# Mutating a nanobody against a clostridial DUF327 protein

The target is a DUF327 domain-containing protein from Clostridia, possibly just one domain of it.

Target sequence: MEIQRINSNTPVKRDKPSIGEKKSFAQSFSFAKEKKNDEQLKRMLDDIKKKGNRLAITKCYADVKSYKNMIKEYLESVLSYMYDVKKDISFWQTQYFITVDVIDNKLEELTQALLENQGENIDIASTIDEISGLIVDIYK

Its site was mostly helical, with a hydrophobic patch beside a cluster of charges. The binder was a nanobody, numbered here sequentially along its chain.

Starting nanobody: EVQLVESGGGVVQPGGSLRLSCVASRIDFSESMMAWYRQTPGNQRDWLATINKEGNKFYADSVKGRFTVSRDNAKNTVYLQMNSLRPEDTALYYCRDWWTDYWGQGTLVTVSS

This is the structural model for those sequences.
Amino acid sequence: MEIQRINSNTPVKRDKPSIGEKKSFAQSFSFAKEKKNDEQLKRMLDDIKKKGNRLAITKCYADVKSYKNMIKEYLESVLSYMYDVKKDISFWQTQYFITVDVIDNKLEELTQALLENQGENIDIASTIDEISGLIVDIYK
Amino acid sequence: EVQLVESGGGVVQPGGSLRLSCVASRIDFSESMMAWYRQTPGNQRDWLATINKEGNKFYADSVKGRFTVSRDNAKNTVYLQMNSLRPEDTALYYCRDWWTDYWGQGTLVTVSS
């Protein structure tokens, strides 16, 4: 019985690929895949800002959860991008994870405020603006 | 719902080593981004190390070269091998899955002469 040694880097969902390994002929034609490029990351950031603006209006838990998930996906995409395209990220990655921890704490404040109906005790719009600033700073 | 159980903490002399374990349940561990943090009383928790689902490892400067994060997806376990321990490493150590909001109770590490 052979235990499959899986490549832990398989970001692809729709069609196949392996990471770090030159894939077949068709790969080079159809598919510059899944890794976000700079333009895609900026678009994800714009979508996060739109969701944040909606959350500031709706003040509901479902929008907080969606906002958190969009942010987490973006942050992971930025990390993967920087890891693959930069040669020396030692200083950047330390700042990245410190900043991610600050973002996470602020997201938890939002979540708790809305779950416990304490929205009036927190300035939701200001907190969203702070999160947006931190997210923008992470990719500079 | 999600459970994270840290273990392996204890008392050790400066320069010593410990291996922490964190068993996670009721998460999709193979898709997780697992991280280690530590906290001293009265302070915010500090990020130490992260291992993503692809096995890429990231470290804070304060522990780089001394600590090693690793994972065993078959056992739903993330590890932190801590070498060359210093009194400043005394803290309560937590693991976390970035994709969930759950924290464990932590495991205490005390480094004292």

Initially, CDR2 and nearby framework residues covered target L79, Y83 and F97, while CDR3 sat among target K68, K72, E76 and D104. All structures and binding effects here were computed predictions, not measurements. Each trial was compared with the baseline, the best design up to that point.

## Trial 1: F to Y at position 58

Tyrosine at this CDR2 position was predicted to be harmful. Binder F58 had packed against target L79, Y83, Q93 and F97, and the mutant had no reliable pose. The added hydroxyl may have suited those largely nonpolar surroundings poorly.

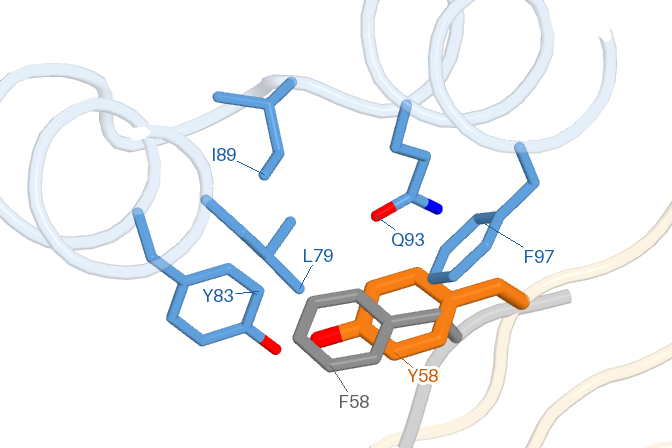
F to Y at position 58 near target L79, Y83 and F97, with the old side chain gray, the new one orange and target residues blue. Here and below, any dashes link polar atoms that lie close in one sampled model; the text goes by what most predictions agree on, which may be fewer bonds.

## Trial 2: N to E at position 56

This CDR2 mutation was also predicted to be harmful. Binder N56 had rested against target Y83, whereas the glutamate variant could not be placed confidently. A longer, charged side chain may have fitted badly against that ring.

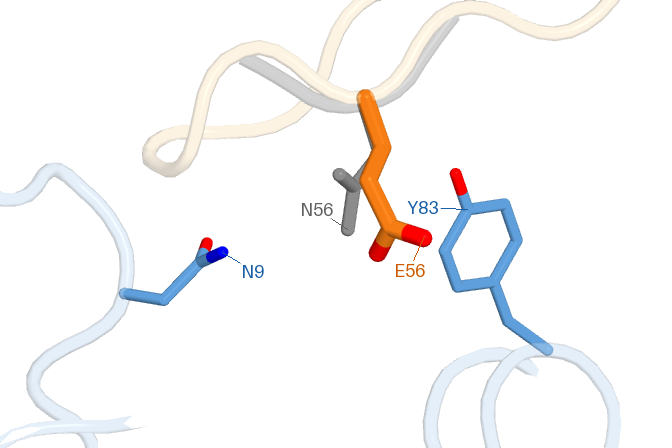
N to E at position 56, overlaid on the baseline pose near target N9 and Y83.

## Trial 3: R to H at position 96

Histidine here in CDR3 was predicted to be very harmful. Binder R96 had formed a salt bridge with target D104, despite lying near the positive K72. Shorter and mostly neutral, histidine probably could not replace that bridge, and no dependable pose emerged.

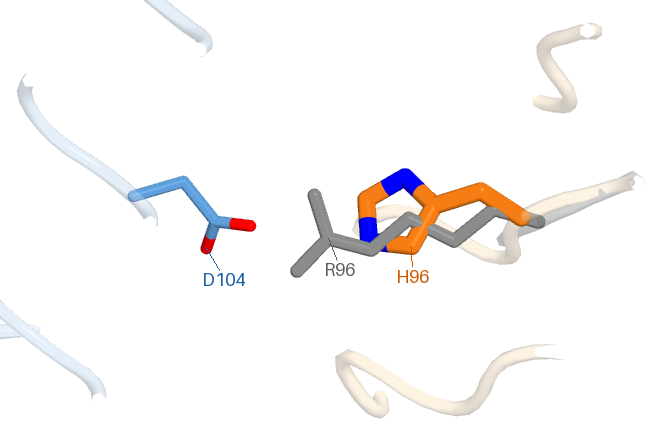
R to H at position 96, overlaid on the baseline pose near target D104.

## Trial 4: T to K at position 50

The prediction for lysine was strongly harmful. Binder T50, in CDR2, had packed against target F97. The mutant's placement was uncertain, but a long, charged side chain plausibly crowded this hydrophobic contact.

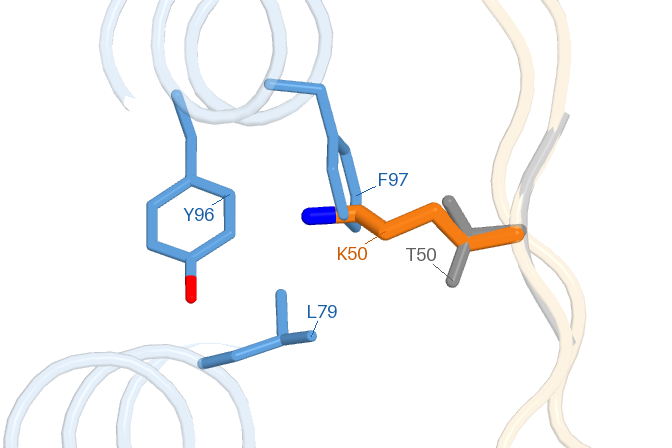
T to K at position 50, overlaid on the baseline pose near target L79, Y96 and F97.

## Trial 5: N to G at position 56 and F to Y at position 58

Together these mutations were predicted to be harmful. Both original residues had touched target Y83, and the double mutant lacked a convincing pose. Tyrosine had already hurt alone, so glycine offered no rescue, though its own effect remained unknown.

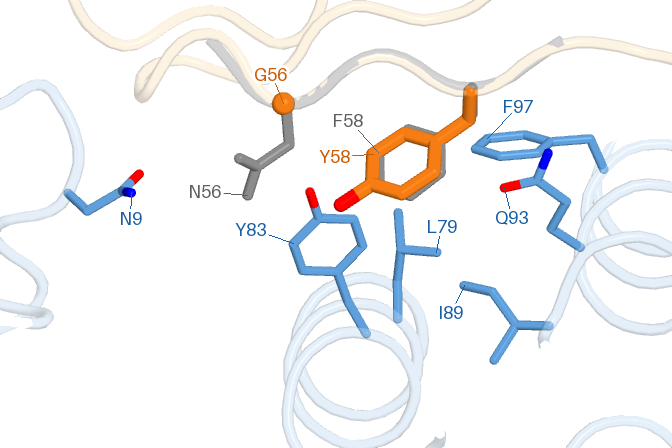
N to G at position 56 and F to Y at position 58, overlaid on the baseline pose near target L79, Y83 and F97.

## Trial 6: F to L at position 58

Leucine was predicted to be very harmful, and left no trustworthy pose. It is hydrophobic, but probably could not span target L79, Y83, Q93 and F97 as the phenyl ring had. Taken with tyrosine, this suggested a need for both a ring and a nonpolar tip.

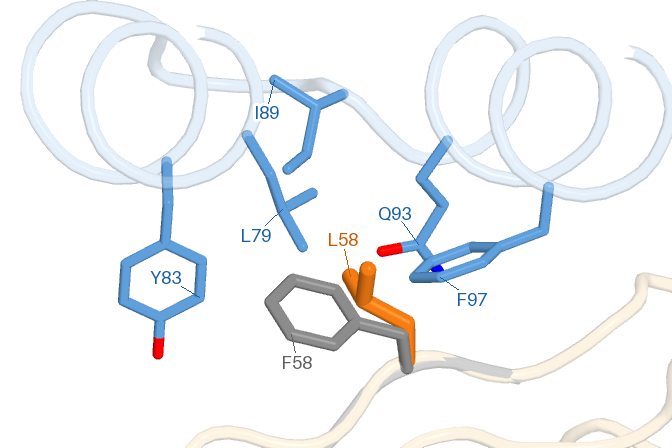
F to L at position 58, overlaid on the baseline pose near target L79, Y83 and F97.

## Trial 7: R to Y at position 96

Tyrosine came out as very harmful in the prediction. It removed the charge that had paired with target D104, and the binder's position became uncertain. A rigid ring seemed a poor substitute for flexible arginine.

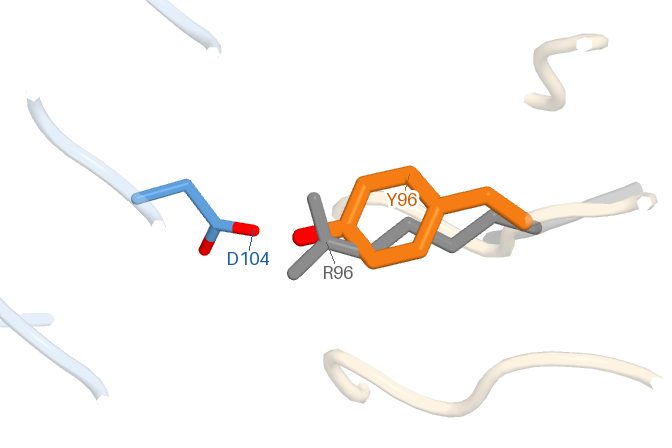
R to Y at position 96, overlaid on the baseline pose near target D104.

## Trial 8: T to I at position 50 and R to Y at position 96

This pair was predicted to be very harmful. The original residues had contacted target F97 and D104 respectively, and the mutant had no clear pose. Tyrosine alone had caused a large loss, so little could be learned about isoleucine.

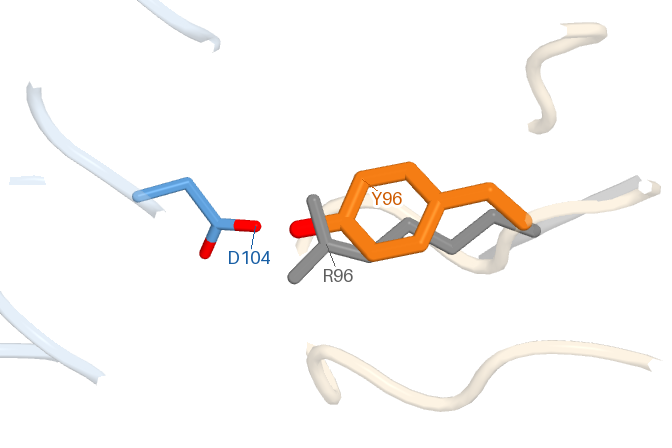
R to Y at position 96, overlaid on the baseline pose near target D104.

## Trial 9: R to W at position 96

Tryptophan, too, was predicted to be severely harmful. Like the other rings, it offered target D104 no full positive charge and yielded no reliable pose. Its bulk may have added to the problem.

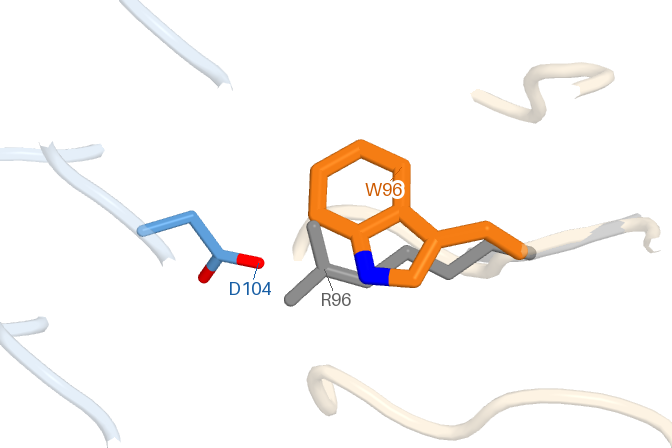
R to W at position 96, overlaid on the baseline pose near target D104.

## Trial 10: R to D at position 96

Aspartate was predicted to be harmful, though less so than the rings. It put an acid where arginine had paired with target D104, and the pose was again unresolved. The lost bridge could not explain the milder penalty; perhaps small size or attraction to target K72 softened it.

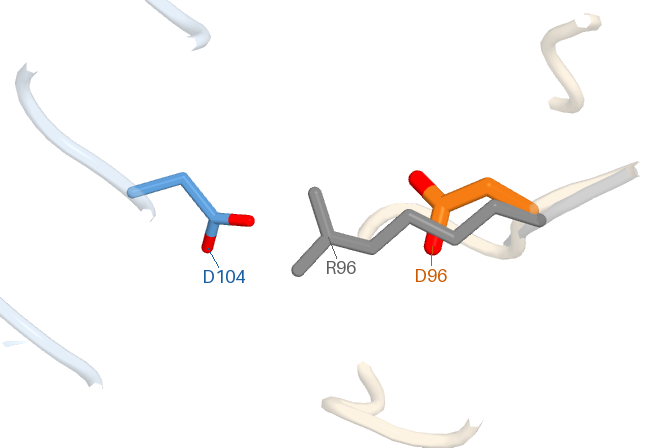
R to D at position 96, overlaid on the baseline pose near target D104.

## Trial 11: E to H at position 54

This CDR2 mutation was predicted to be very harmful. Binder E54 had made no consistent target contact, yet the mutant lost its well-defined pose. The contacts did not explain why.

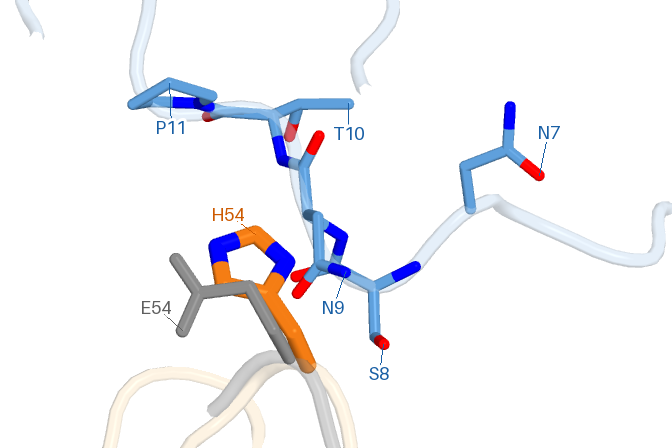
E to H at position 54, overlaid on the baseline pose near target N7 through P11.

## Trial 12: Y to L at position 59

Leucine at this CDR2 position was predicted to be very helpful, and it joined the baseline. Binder Y59 had only grazed target Q93 and T94, whereas L59 hydrogen-bonded to Q93 through its backbone. The smaller side chain may have let the main chain settle closer. Elsewhere, binder D101 no longer sat near the like-charged target D104.

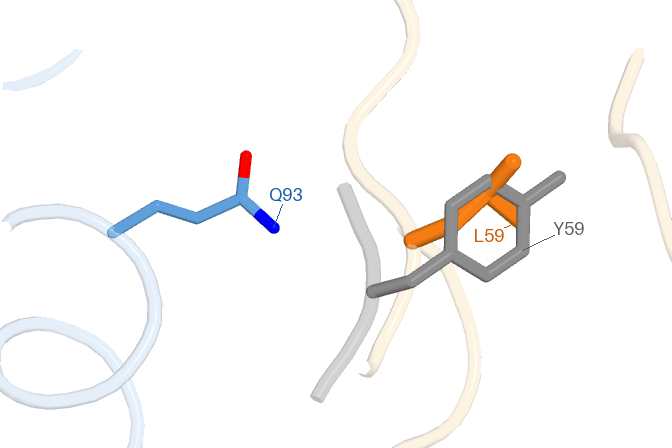
Y to L at position 59 near target Q93.

## Trial 13: D to E at position 101

Lengthening this CDR3 acid was predicted to be helpful, so it was carried forward. Binder D101 had formed salt bridges with target K68 and K72. E101 kept only the first and remained near the negative target E108. The pose also shifted, bringing binder E54 against target K35. That rearrangement may have contributed, since the local contacts did not explain the gain.

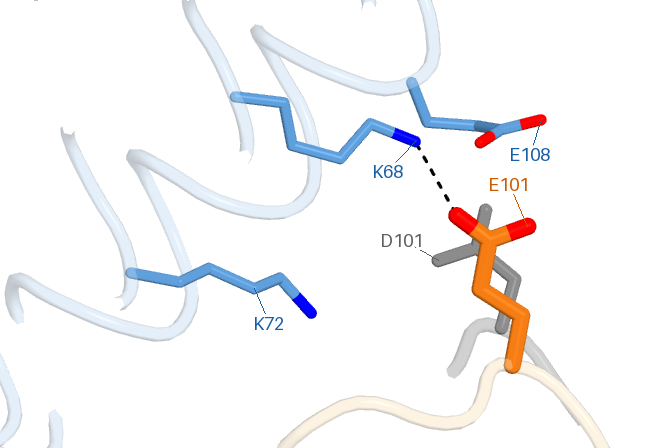
D to E at position 101 near target K68, K72 and E108.

## Trial 14: W to F at position 98

Shrinking this CDR3 ring was predicted to be very harmful. Binder W98 had packed against target K72, L75, E76 and V100, with hydrogen bonds to K72. F98 touched only F97 and V100. Binder W99 gained contact with target E76, but binder E101 lost its bridge to K68 and binder E54 left K35. Tryptophan's larger ring and hydrogen-bonding NH probably helped anchor the loop.

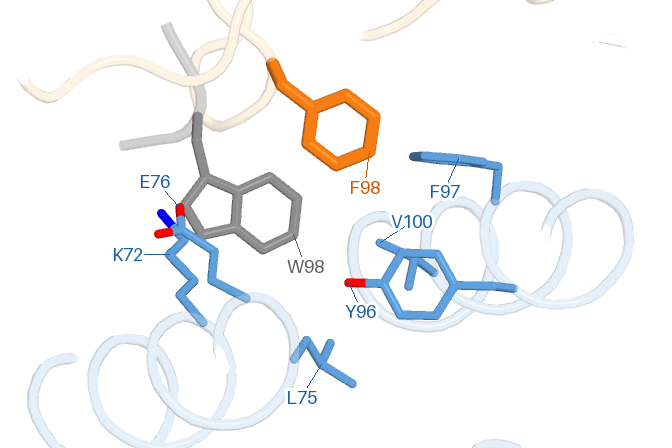
W to F at position 98 near target K72, L75, F97 and V100.

## Trial 15: W to L at position 99 and E to D at position 101

These CDR3 mutations were predicted to be helpful together, and both entered the baseline. Binder W99 had lain against target N69, K72 and E73, while L99 packed against E76. Restored D101 bridged both K68 and K72, although it sat near target D104 and E108. Binder E54, F58 and K64 lost, respectively, packing against target K35, packing against I89 and a hydrogen bond to S90.

This design differed from that of trial 12 only by L99 and outranked it, so leucine appeared useful alongside D101. Perhaps it fitted this polar surface more easily than bulky tryptophan.

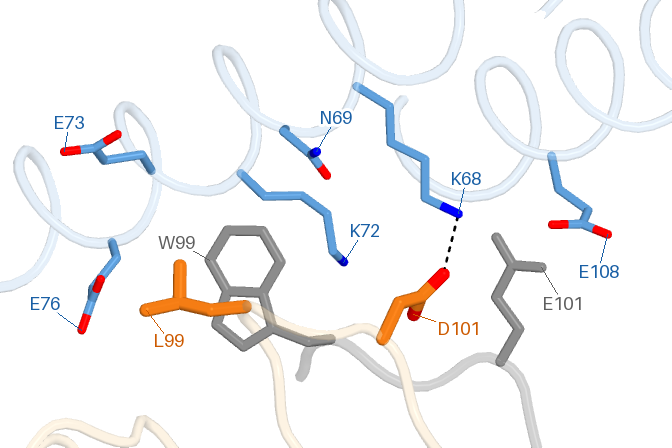
W to L at position 99 and E to D at position 101 near target K68, K72 and E76.

## Trial 16: E to R at position 54 and F to Y at position 58

The combination was predicted to be very harmful. Binder E54 by then had a salt bridge with target K35 and a hydrogen bond to S80, while F58 still covered the hydrophobic patch. The mutant had no dependable pose. Arginine might have repelled K35, but tyrosine had hurt before, so the blame could not be divided.

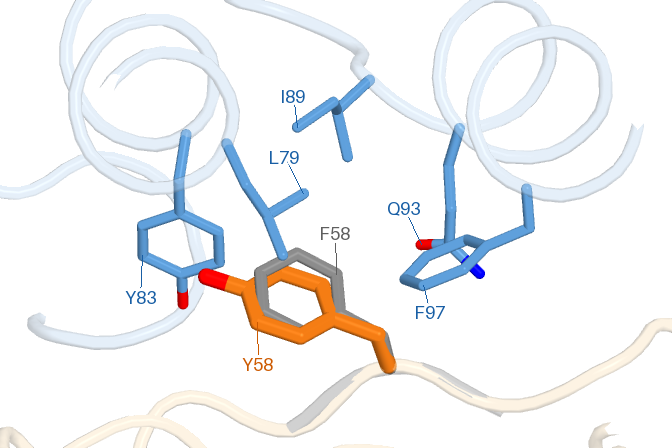
F to Y at position 58, overlaid on the baseline pose near target L79, Y83 and F97.

## Trial 17: E to D at position 54

The shorter acid was predicted to be harmless, with no real gain, so the baseline kept glutamate. Binder D54 lost the bridge to target K35 and only brushed S80, suggesting that neither E54 bond was essential.

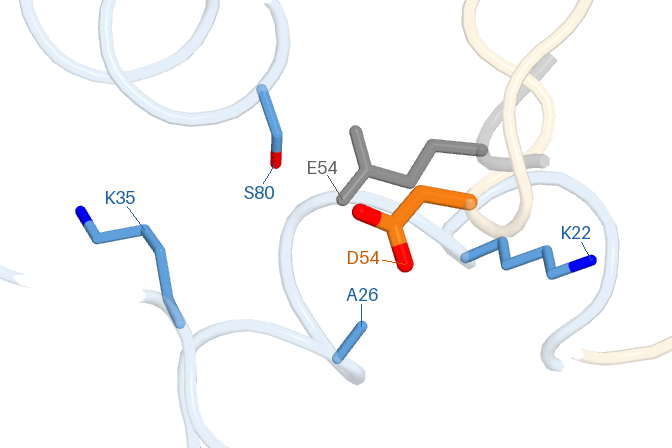
E to D at position 54 near target K35 and S80.

## Trial 18: M to R at position 33

Arginine in CDR1 was predicted to be very harmful. Binder M33 had packed against target E76 and L79, but R33 scarcely reached either. The pose shifted, and binder Q44 gained a hydrogen bond to target N105. Despite the nearby acid, this spot apparently favored nonpolar packing.

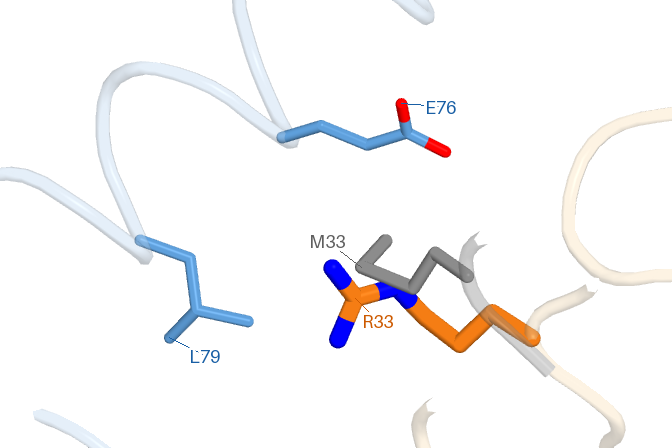
M to R at position 33 near target E76 and L79.

## The final design

The best design came from trial 15, with a confidently modelled interface and a large predicted improvement over the start. Its net mutations were Y to L at position 59 and W to L at position 99.

Final nanobody: EVQLVESGGGVVQPGGSLRLSCVASRIDFSESMMAWYRQTPGNQRDWLATINKEGNKFLADSVKGRFTVSRDNAKNTVYLQMNSLRPEDTALYYCRDWLTDYWGQGTLVTVSS

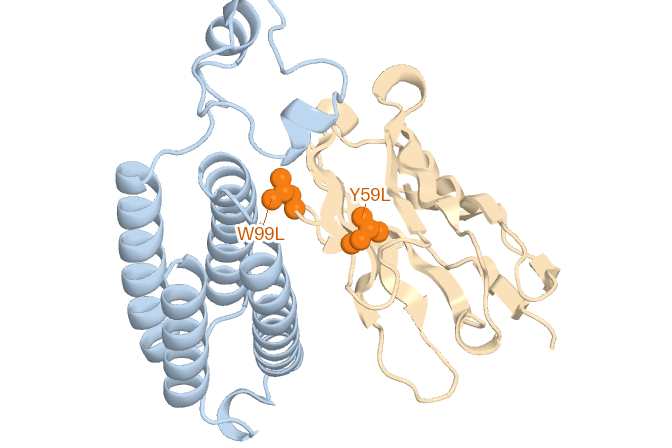
The final complex, with the target pale blue, the binder pale orange and side chains that differ from the start as orange spheres.

## What this target wants

On the hydrophobic patch, the predictions favored binder F58 across target L79, Y83 and F97, supported by M33, W47, T50 and a neutral N56. They also favored leucine at position 59, where the backbone bonded to target Q93.

In CDR3, they favored arginine at position 96 for target D104, tryptophan at 98 against K72, L75 and V100, and leucine at 99 against E76. An acid at 101 paired with target K68, and either acid was tolerated at CDR2 position 54.

The predictions argued against positive charges at binder positions 33 and 50, histidine at 54, glutamate at 56, tyrosine or leucine at 58, rings or aspartate at 96, and phenylalanine at 98.